Nanobody design against a PqqD family protein

The target was a PqqD family protein from an Elusimicrobiota bacterium.

Target sequence: MIYNQGMGYKPKKGLAHREIDGSVYIVDAAGSRLHRLNGTGSFIWKNLASGKTPGSIAAALRKEFEVSGEEASADTEDFIRELEKAGLVEEK

Starting nanobody, numbered sequentially rather than by an antibody scheme: DVQLVESGGGSVQAGGSLRLSCAASGRTFGVRVMAWFRQAPGKEREFVVAIRLSRGTASYADSVKGRFTISVDNAKDTVYLQMNSLKPEDTAVYYCAAGQFISSSAESYQYWGLGTQVTVSS

This is the structural model for those sequences.
């Protein structure tokens, strides 16, 4: 797997996003969509927005949700890939 | 926002096979694992199998290893459970579930189908 160790992702510049009652909402103006993230998605998003790397996010997810390191890494990688496909994040 | 619809349940004699399907709709950013649970009358809901959709990696309950196989068709957002060598003790309502982590705990899954009945006669 070719994955950029240490490279980060951040919310796409100019994208409106906001946390309401623990859930992150993202306004995707280009697609005319409002995205509501679930608990783990909101956690990952907030950590991306604060500048953390995928590895650091996976470590934090592991502790926050009490899951194995393998599941935390898999969930983090999968979600970031989904966000990238949807055009909601960009490389730093 | 995620709906799960099971199908493929029915009646079969012991030693027979059935294939269950679970189609997911409304999926956006919250479902990375799908699972099957089952519940026989008077018993607690029991873990059968879970699969990580992106990787196809699965974890099976010991009671079904070697007899049941889960697979994914990501193009149709559907998982399948091939159930071979069925036994009367496999009789249950089978529920599809969805979440983020492979887990044998039902509490780890946020979305549930209504279930499909499987009946195995001696």

All structures and binding outcomes here are predictions, with no experimental measurements behind them.

1. With G30A, S54A and R55N, the binder was predicted to hold the target less firmly than the starting template did. The template's G30 made a backbone hydrogen bond to target N38, its S54 hydrogen-bonded to D78, and its R55 formed salt bridges with E77 and D78. The variant had no reliable pose, but losing a hydroxyl and a positive charge beside an acidic helix plausibly hurt.

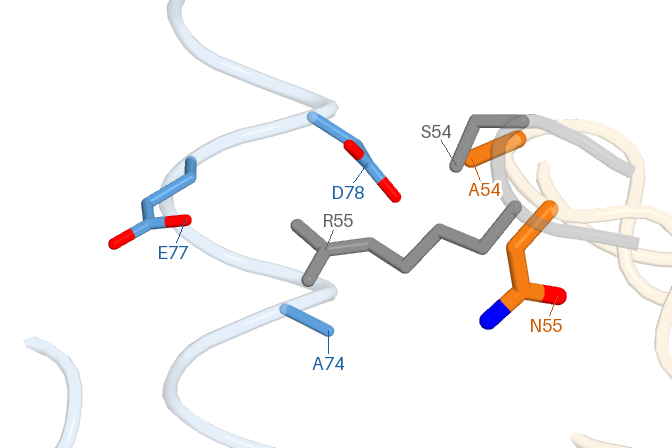
R55N and S54A near target A74, E77 and D78, with old side chains gray, new ones orange and target residues blue. These views use one predicted model apiece and draw its polar contacts as dashes; a bond that most other predictions lack is treated as absent in the text.

2. V31P, Q100R and F101V yielded a binder modelled to grip less firmly than the template. Binder V31 and Q100 had only grazed the target, whereas F101 packed against target T40, L61, F65, V67, E71 and D75. The new contacts were uncertain. Valine may have underfilled this partly hydrophobic site, and proline may have strained CDR1.

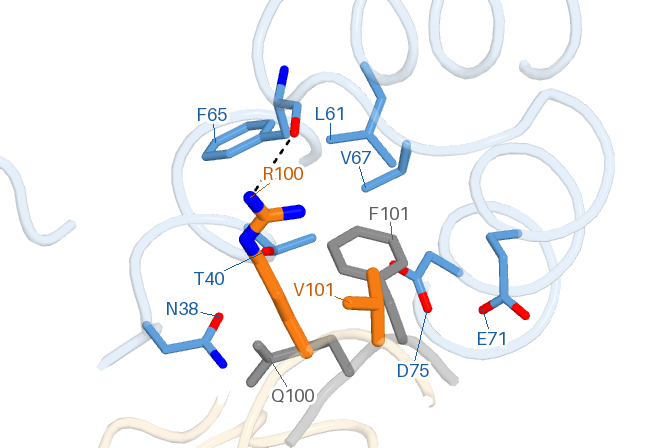
F101V and Q100R near target N38, T40, L61, F65 and V67.

3. R32H with Q100N appeared to compromise predicted binding. The template's R32 hydrogen-bonded to target T40 and formed salt bridges with D75 and E82. Histidine is shorter and mostly neutral, so those charge pairs were probably lost. Without a dependable pose, the contacts of the new H32 and N100 remained unknown.

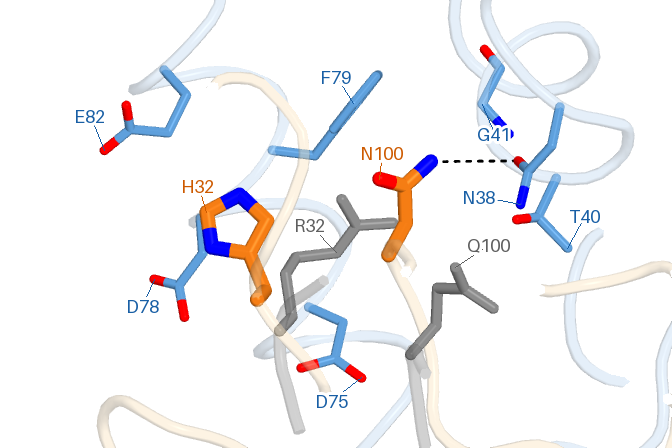
R32H and Q100N near target N38, T40, D75 and E82.

4. When F29Q, F101M and I102H were made, computed binding went down. Binder F29 had lain against a largely hydrophobic target patch including L37, F79, A86 and L88, while I102 met target E71 through packing and a backbone hydrogen bond. No clear binding mode emerged. Exchanging both phenyl rings for flexible side chains, one of them polar, likely weakened the packing.

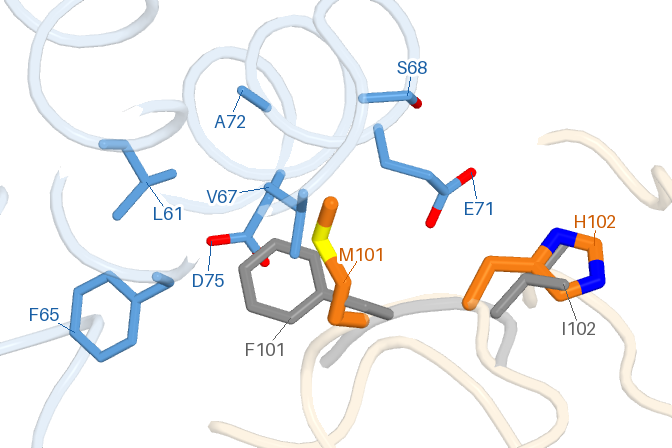
F101M and I102H, laid onto the template's pose, near target L61, F65, V67 and E71.

5. With F29W, R52N and Q100K, the binder was expected to hold on less firmly. The template's R52 formed salt bridges with target E71 and D78, which neutral asparagine cannot do. Tryptophan might also have crowded the site of binder F29, although the variant's placement was too uncertain to tell.

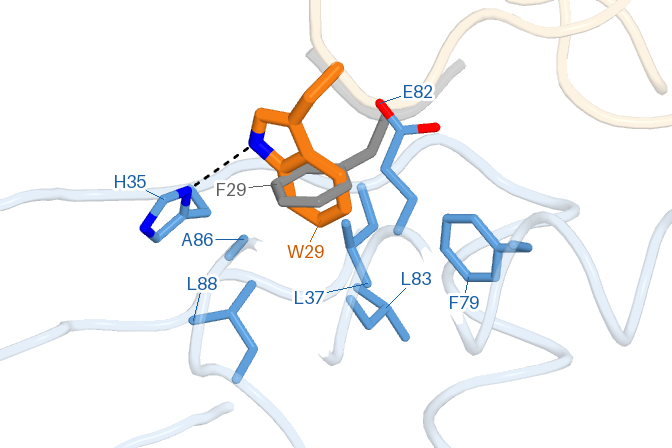
F29W near target H35, L37, F79 and L88.

6. F29L and G30R gave a binder with a weaker predicted grip than the template and no settled pose. Leucine kept binder position 29 hydrophobic but lacked the flat ring. Arginine added bulk where glycine had brought the backbone up to target N38. Either could have been responsible.

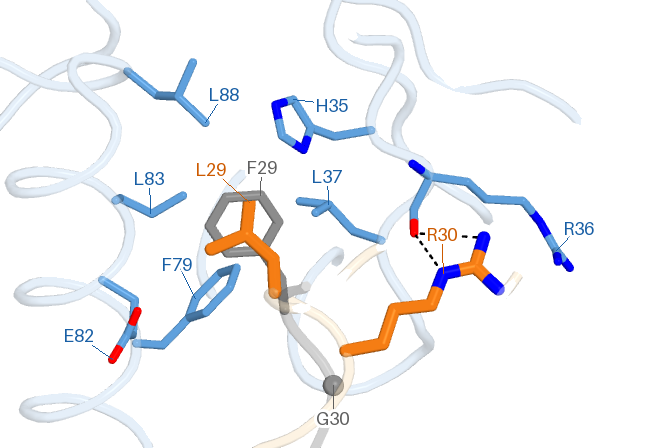
F29L and G30R near target H35, R36, L37 and F79.

7. In the predictions, R32K with R55Y appeared to impair binding, and the complex was poorly defined. Lysine retained the charge that binder R32 had offered target D75 and E82, but with a different hydrogen-bonding geometry. Tyrosine removed the charge facing target E77 and D78, another possible cost.

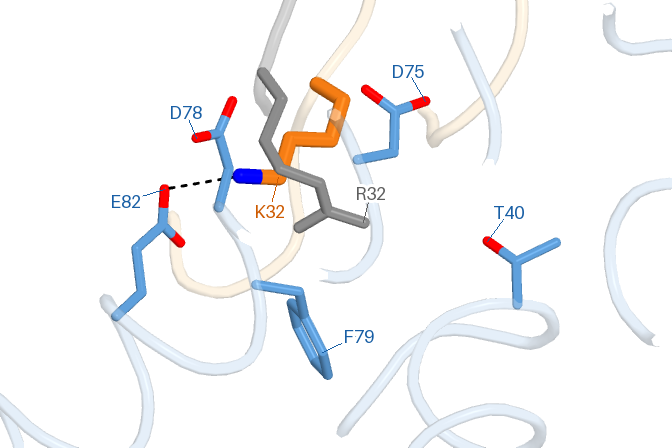
R32K near target T40, D75 and E82.

8. When V31Y, R32H and Q100N were made, predicted binding rose sharply, and this variant became the template. Binder H32 replaced the arginine's salt bridges with hydrogen bonds to target D75 and E82, still packing on D78 and F79. Binder N100 hydrogen-bonded to target N38, T40 and D75, which glutamine had merely brushed. The binder's G30 backbone also gained a hydrogen bond to target E82.

Variant 3 lacked only V31Y, so the tyrosine made the difference in this background. Yet Y31 scarcely reached target N38, and its contacts did not explain the gain. It may have helped shape the loops.

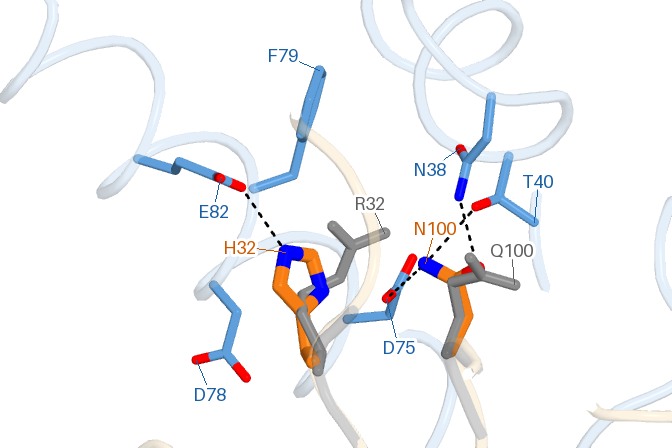
R32H and Q100N near target N38, T40, D75 and E82.

9. With F29I, G30T and S54T, the binder was modelled to hold the target far less firmly than the new template, and it could not be placed reliably. All three mutations introduced side chains that branch near the backbone. These may have disturbed the binder's ring packing at 29, its backbone bonds to target N38 and E82 at 30, or its hydrogen bond to D78 at 54.

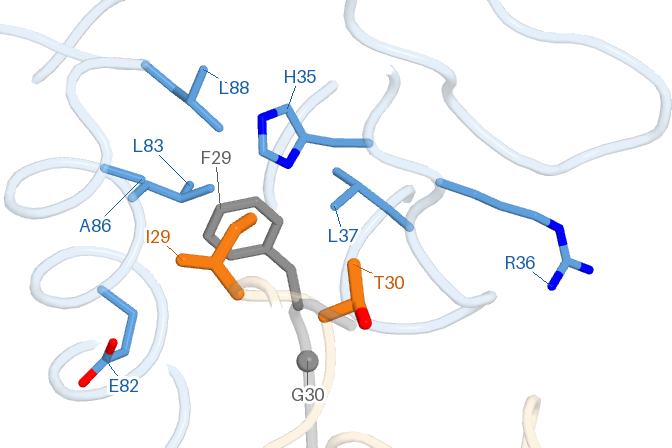
F29I and G30T near target H35, L37, E82 and L88.

10. G30Y, R55H and F101I yielded a much weaker predicted grip. The template's R55 now formed its salt bridge with target E77 alone, and histidine would probably not sustain it. The binder also lost its compact glycine and the ring beside target F65. No trustworthy pose distinguished these explanations.

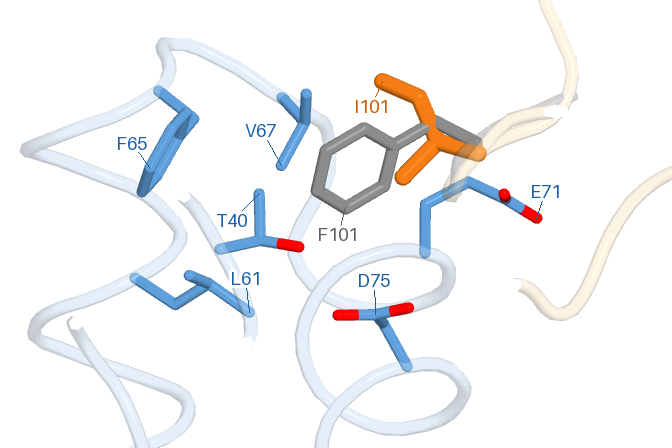
F101I, laid onto the template's pose, near target L61, F65 and V67.

11. R27H, R52A and R55Y appeared to compromise computed binding severely, leaving the orientation unresolved. Binder R27 had made no lasting contact, so the likelier cause was the loss of both CDR2 charges facing target E71, E77 and D78.

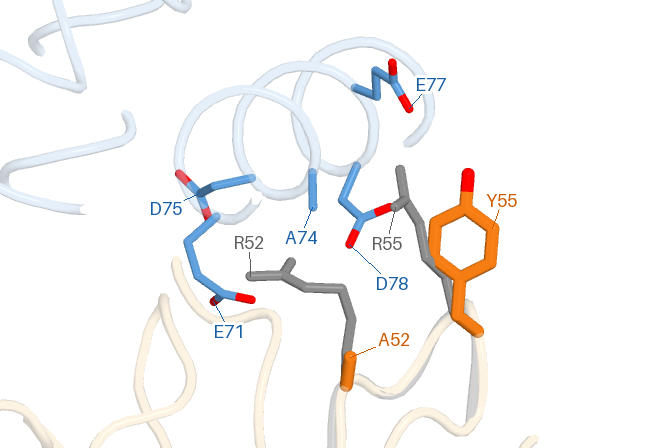
R55Y and R52A, laid onto the template's pose, near target E71, E77 and D78.

12. When I102V and Q110M were made, predicted binding fell steeply and no firm pose remained. Valine could in principle keep the binder's backbone bond to target E71, though with less surface for packing. The template's Q110 had hydrogen-bonded to target N38, a role methionine would fill poorly.

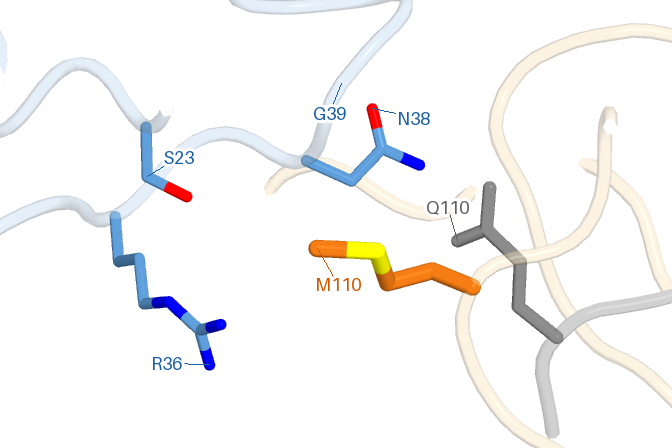
Q110M near target R36, N38 and G39.

13. With T28L, R55G and F101S, the binder was expected to hold on much less firmly. Binder T28 had only skimmed target R36. The new contacts were unclear, but removing both the salt bridge to target E77 and the ring against L61, F65 and V67 seemed the larger sacrifice.

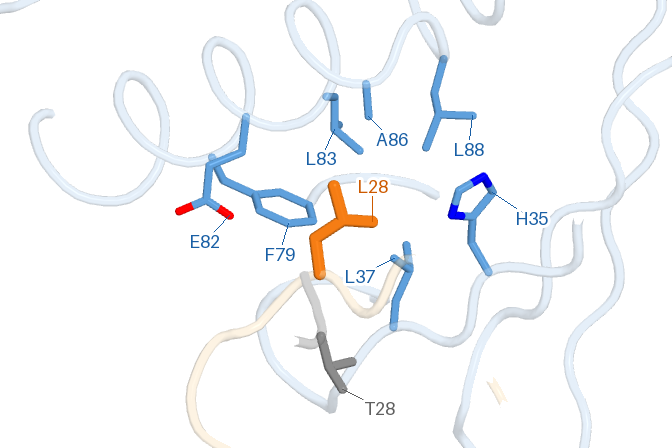
T28L near target H35, L37, F79 and E82.

14. R27W and R55K yielded a binder predicted to grip more firmly, and it became the template. Binder K55 kept the salt bridge to target E77 but gave up arginine's packing on A74. Binder W27 lightly touched target E82, and Y31 now packed on N38. Unlike the other replacements at 55, lysine preserved the charge, which may explain why it was tolerated. Neither mutation was tested alone, so neither could be credited with the gain.

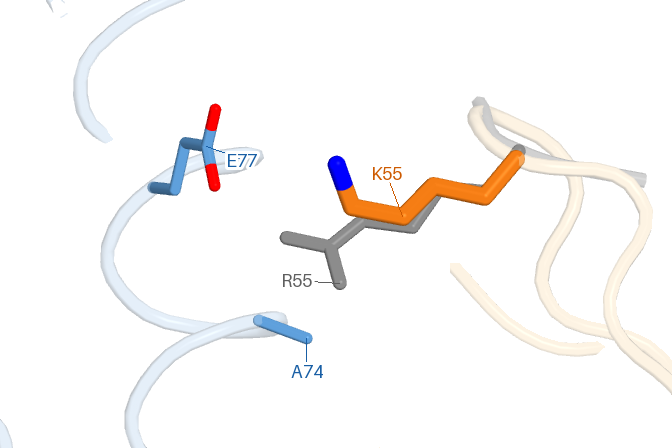
R55K near target A74 and E77.

15. S54N with F101K appeared to cut predicted binding drastically relative to this template. The binder's position became uncertain. Despite nearby target E71 and D75, lysine probably suited the hydrophobic L61, F65 and V67 poorly. Asparagine may also have missed the hydrogen bond that binder S54 made to target D78.

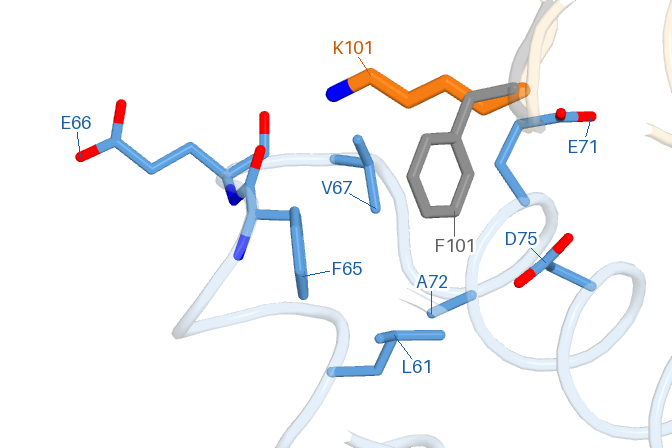
F101K, laid onto the template's pose, near target L61, F65, V67 and E71.

16. When T28Y, R52K and F101R were made, modelled binding dropped heavily, with no convincing pose. Binder T28 had been peripheral, just reaching target E82. Arginine again put a charge in the phenylalanine's site, while lysine at 52 might not span target E71 and D78 as arginine's broad guanidinium group had.

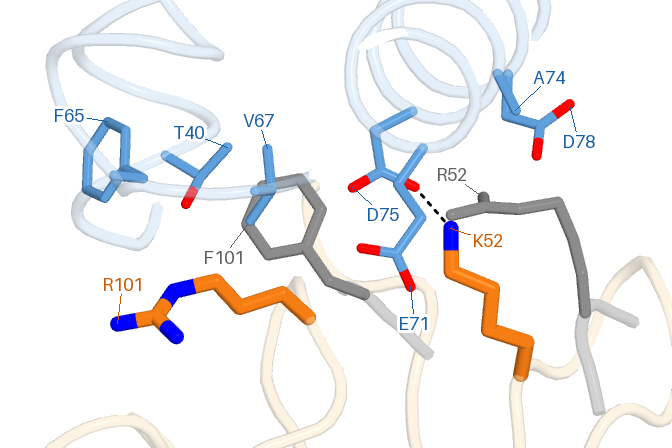
F101R and R52K near target F65, V67, E71 and D78.

17. With W27Y, H32M and R52K, the binder was predicted to hold the target far less firmly. Its contacts could not be established. Binder W27 had made little contact, but methionine could not reproduce the H32 hydrogen bonds to target D75 and E82. R52K was again a suspect, though never isolated.

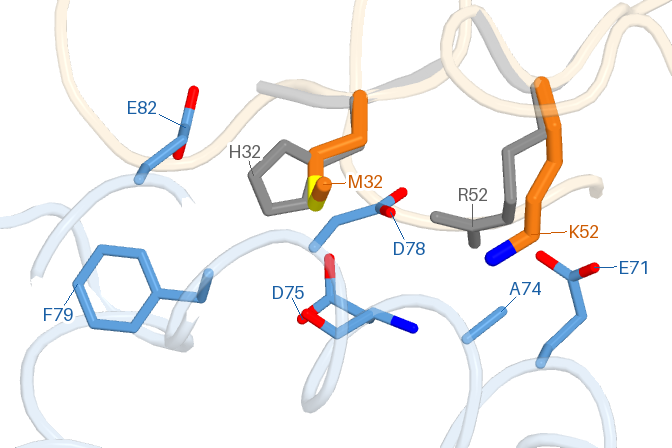
R52K and H32M, laid onto the template's pose, near target E71, D75, D78 and E82.

18. Y31V, H32R and N100Q yielded a much looser computed grip than the template, without a well-defined complex. These mutations undid those of variant 8 while retaining W27 and K55. The loss supported the value of binder Y31, H32 and N100 as a group, engaging target N38, T40, D75 and E82.

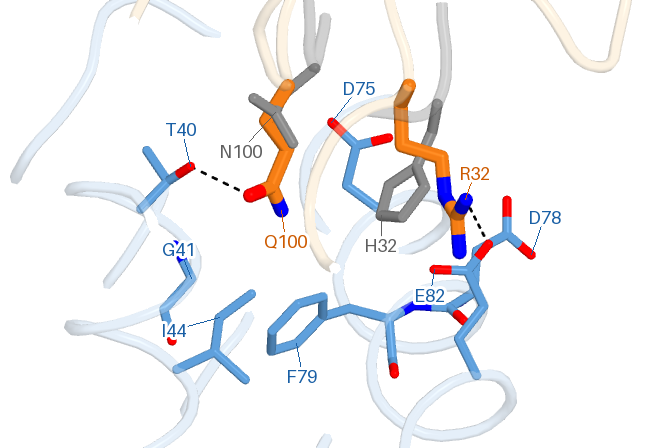
H32R and N100Q near target T40, D75 and E82.

19. N100I, F101A and I102V appeared to damage predicted binding greatly, and the pose was again undetermined. Isoleucine lacked the amide that had bonded to target N38, T40 and D75, and alanine probably left the neighboring hydrophobic site nearly empty.

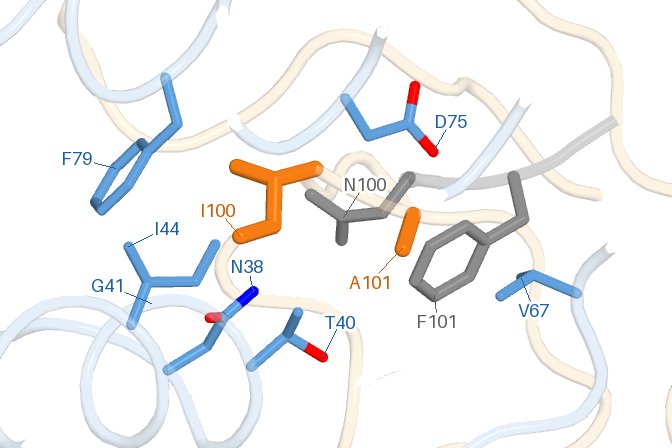
F101A and N100I near target N38, T40, V67 and D75.

Variant 14 was the best design overall, carrying R27W, V31Y, R32H, R55K and Q100N. It was predicted to bind far better than the start, with moderate confidence in its interface.

Final sequence: DVQLVESGGGSVQAGGSLRLSCAASGWTFGYHVMAWFRQAPGKEREFVVAIRLSKGTASYADSVKGRFTISVDNAKDTVYLQMNSLKPEDTAVYYCAAGNFISSSAESYQYWGLGTQVTVSS

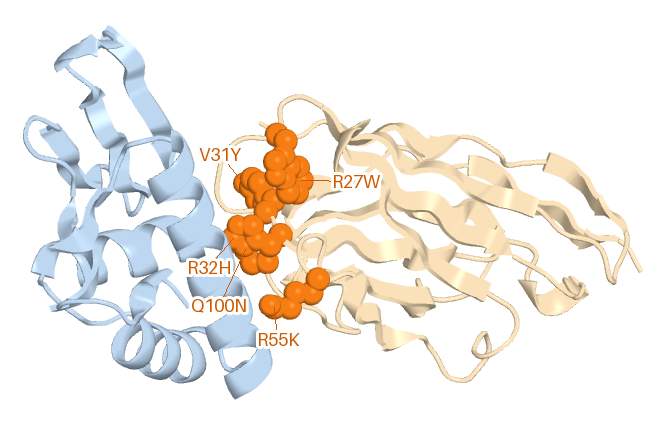
The whole final complex, with the target pale blue, the binder pale orange and side chains that differ from the start as orange spheres.

The predictions favored two phenylalanine anchors on the binder: F29 against target L37, F79 and L88, and F101 against L61, F65 and V67. Between them, they favored compact hydrogen-bonding side chains, H32 and N100, facing target N38, T40, D75 and E82, but only in the company of Y31. Along the target's acidic helix, they favored arginine at binder 52 for E71 and D78, serine at 54 for D78, and a positive charge at 55 for E77. Binder G30 and I102 supplied backbone hydrogen bonds, while W27 sat at the margin.

The predictions argued against replacing either anchor, enlarging G30, or removing the CDR2 charges. Because every variant combined mutations, these preferences remain inferences about groups of changes rather than tests of single positions.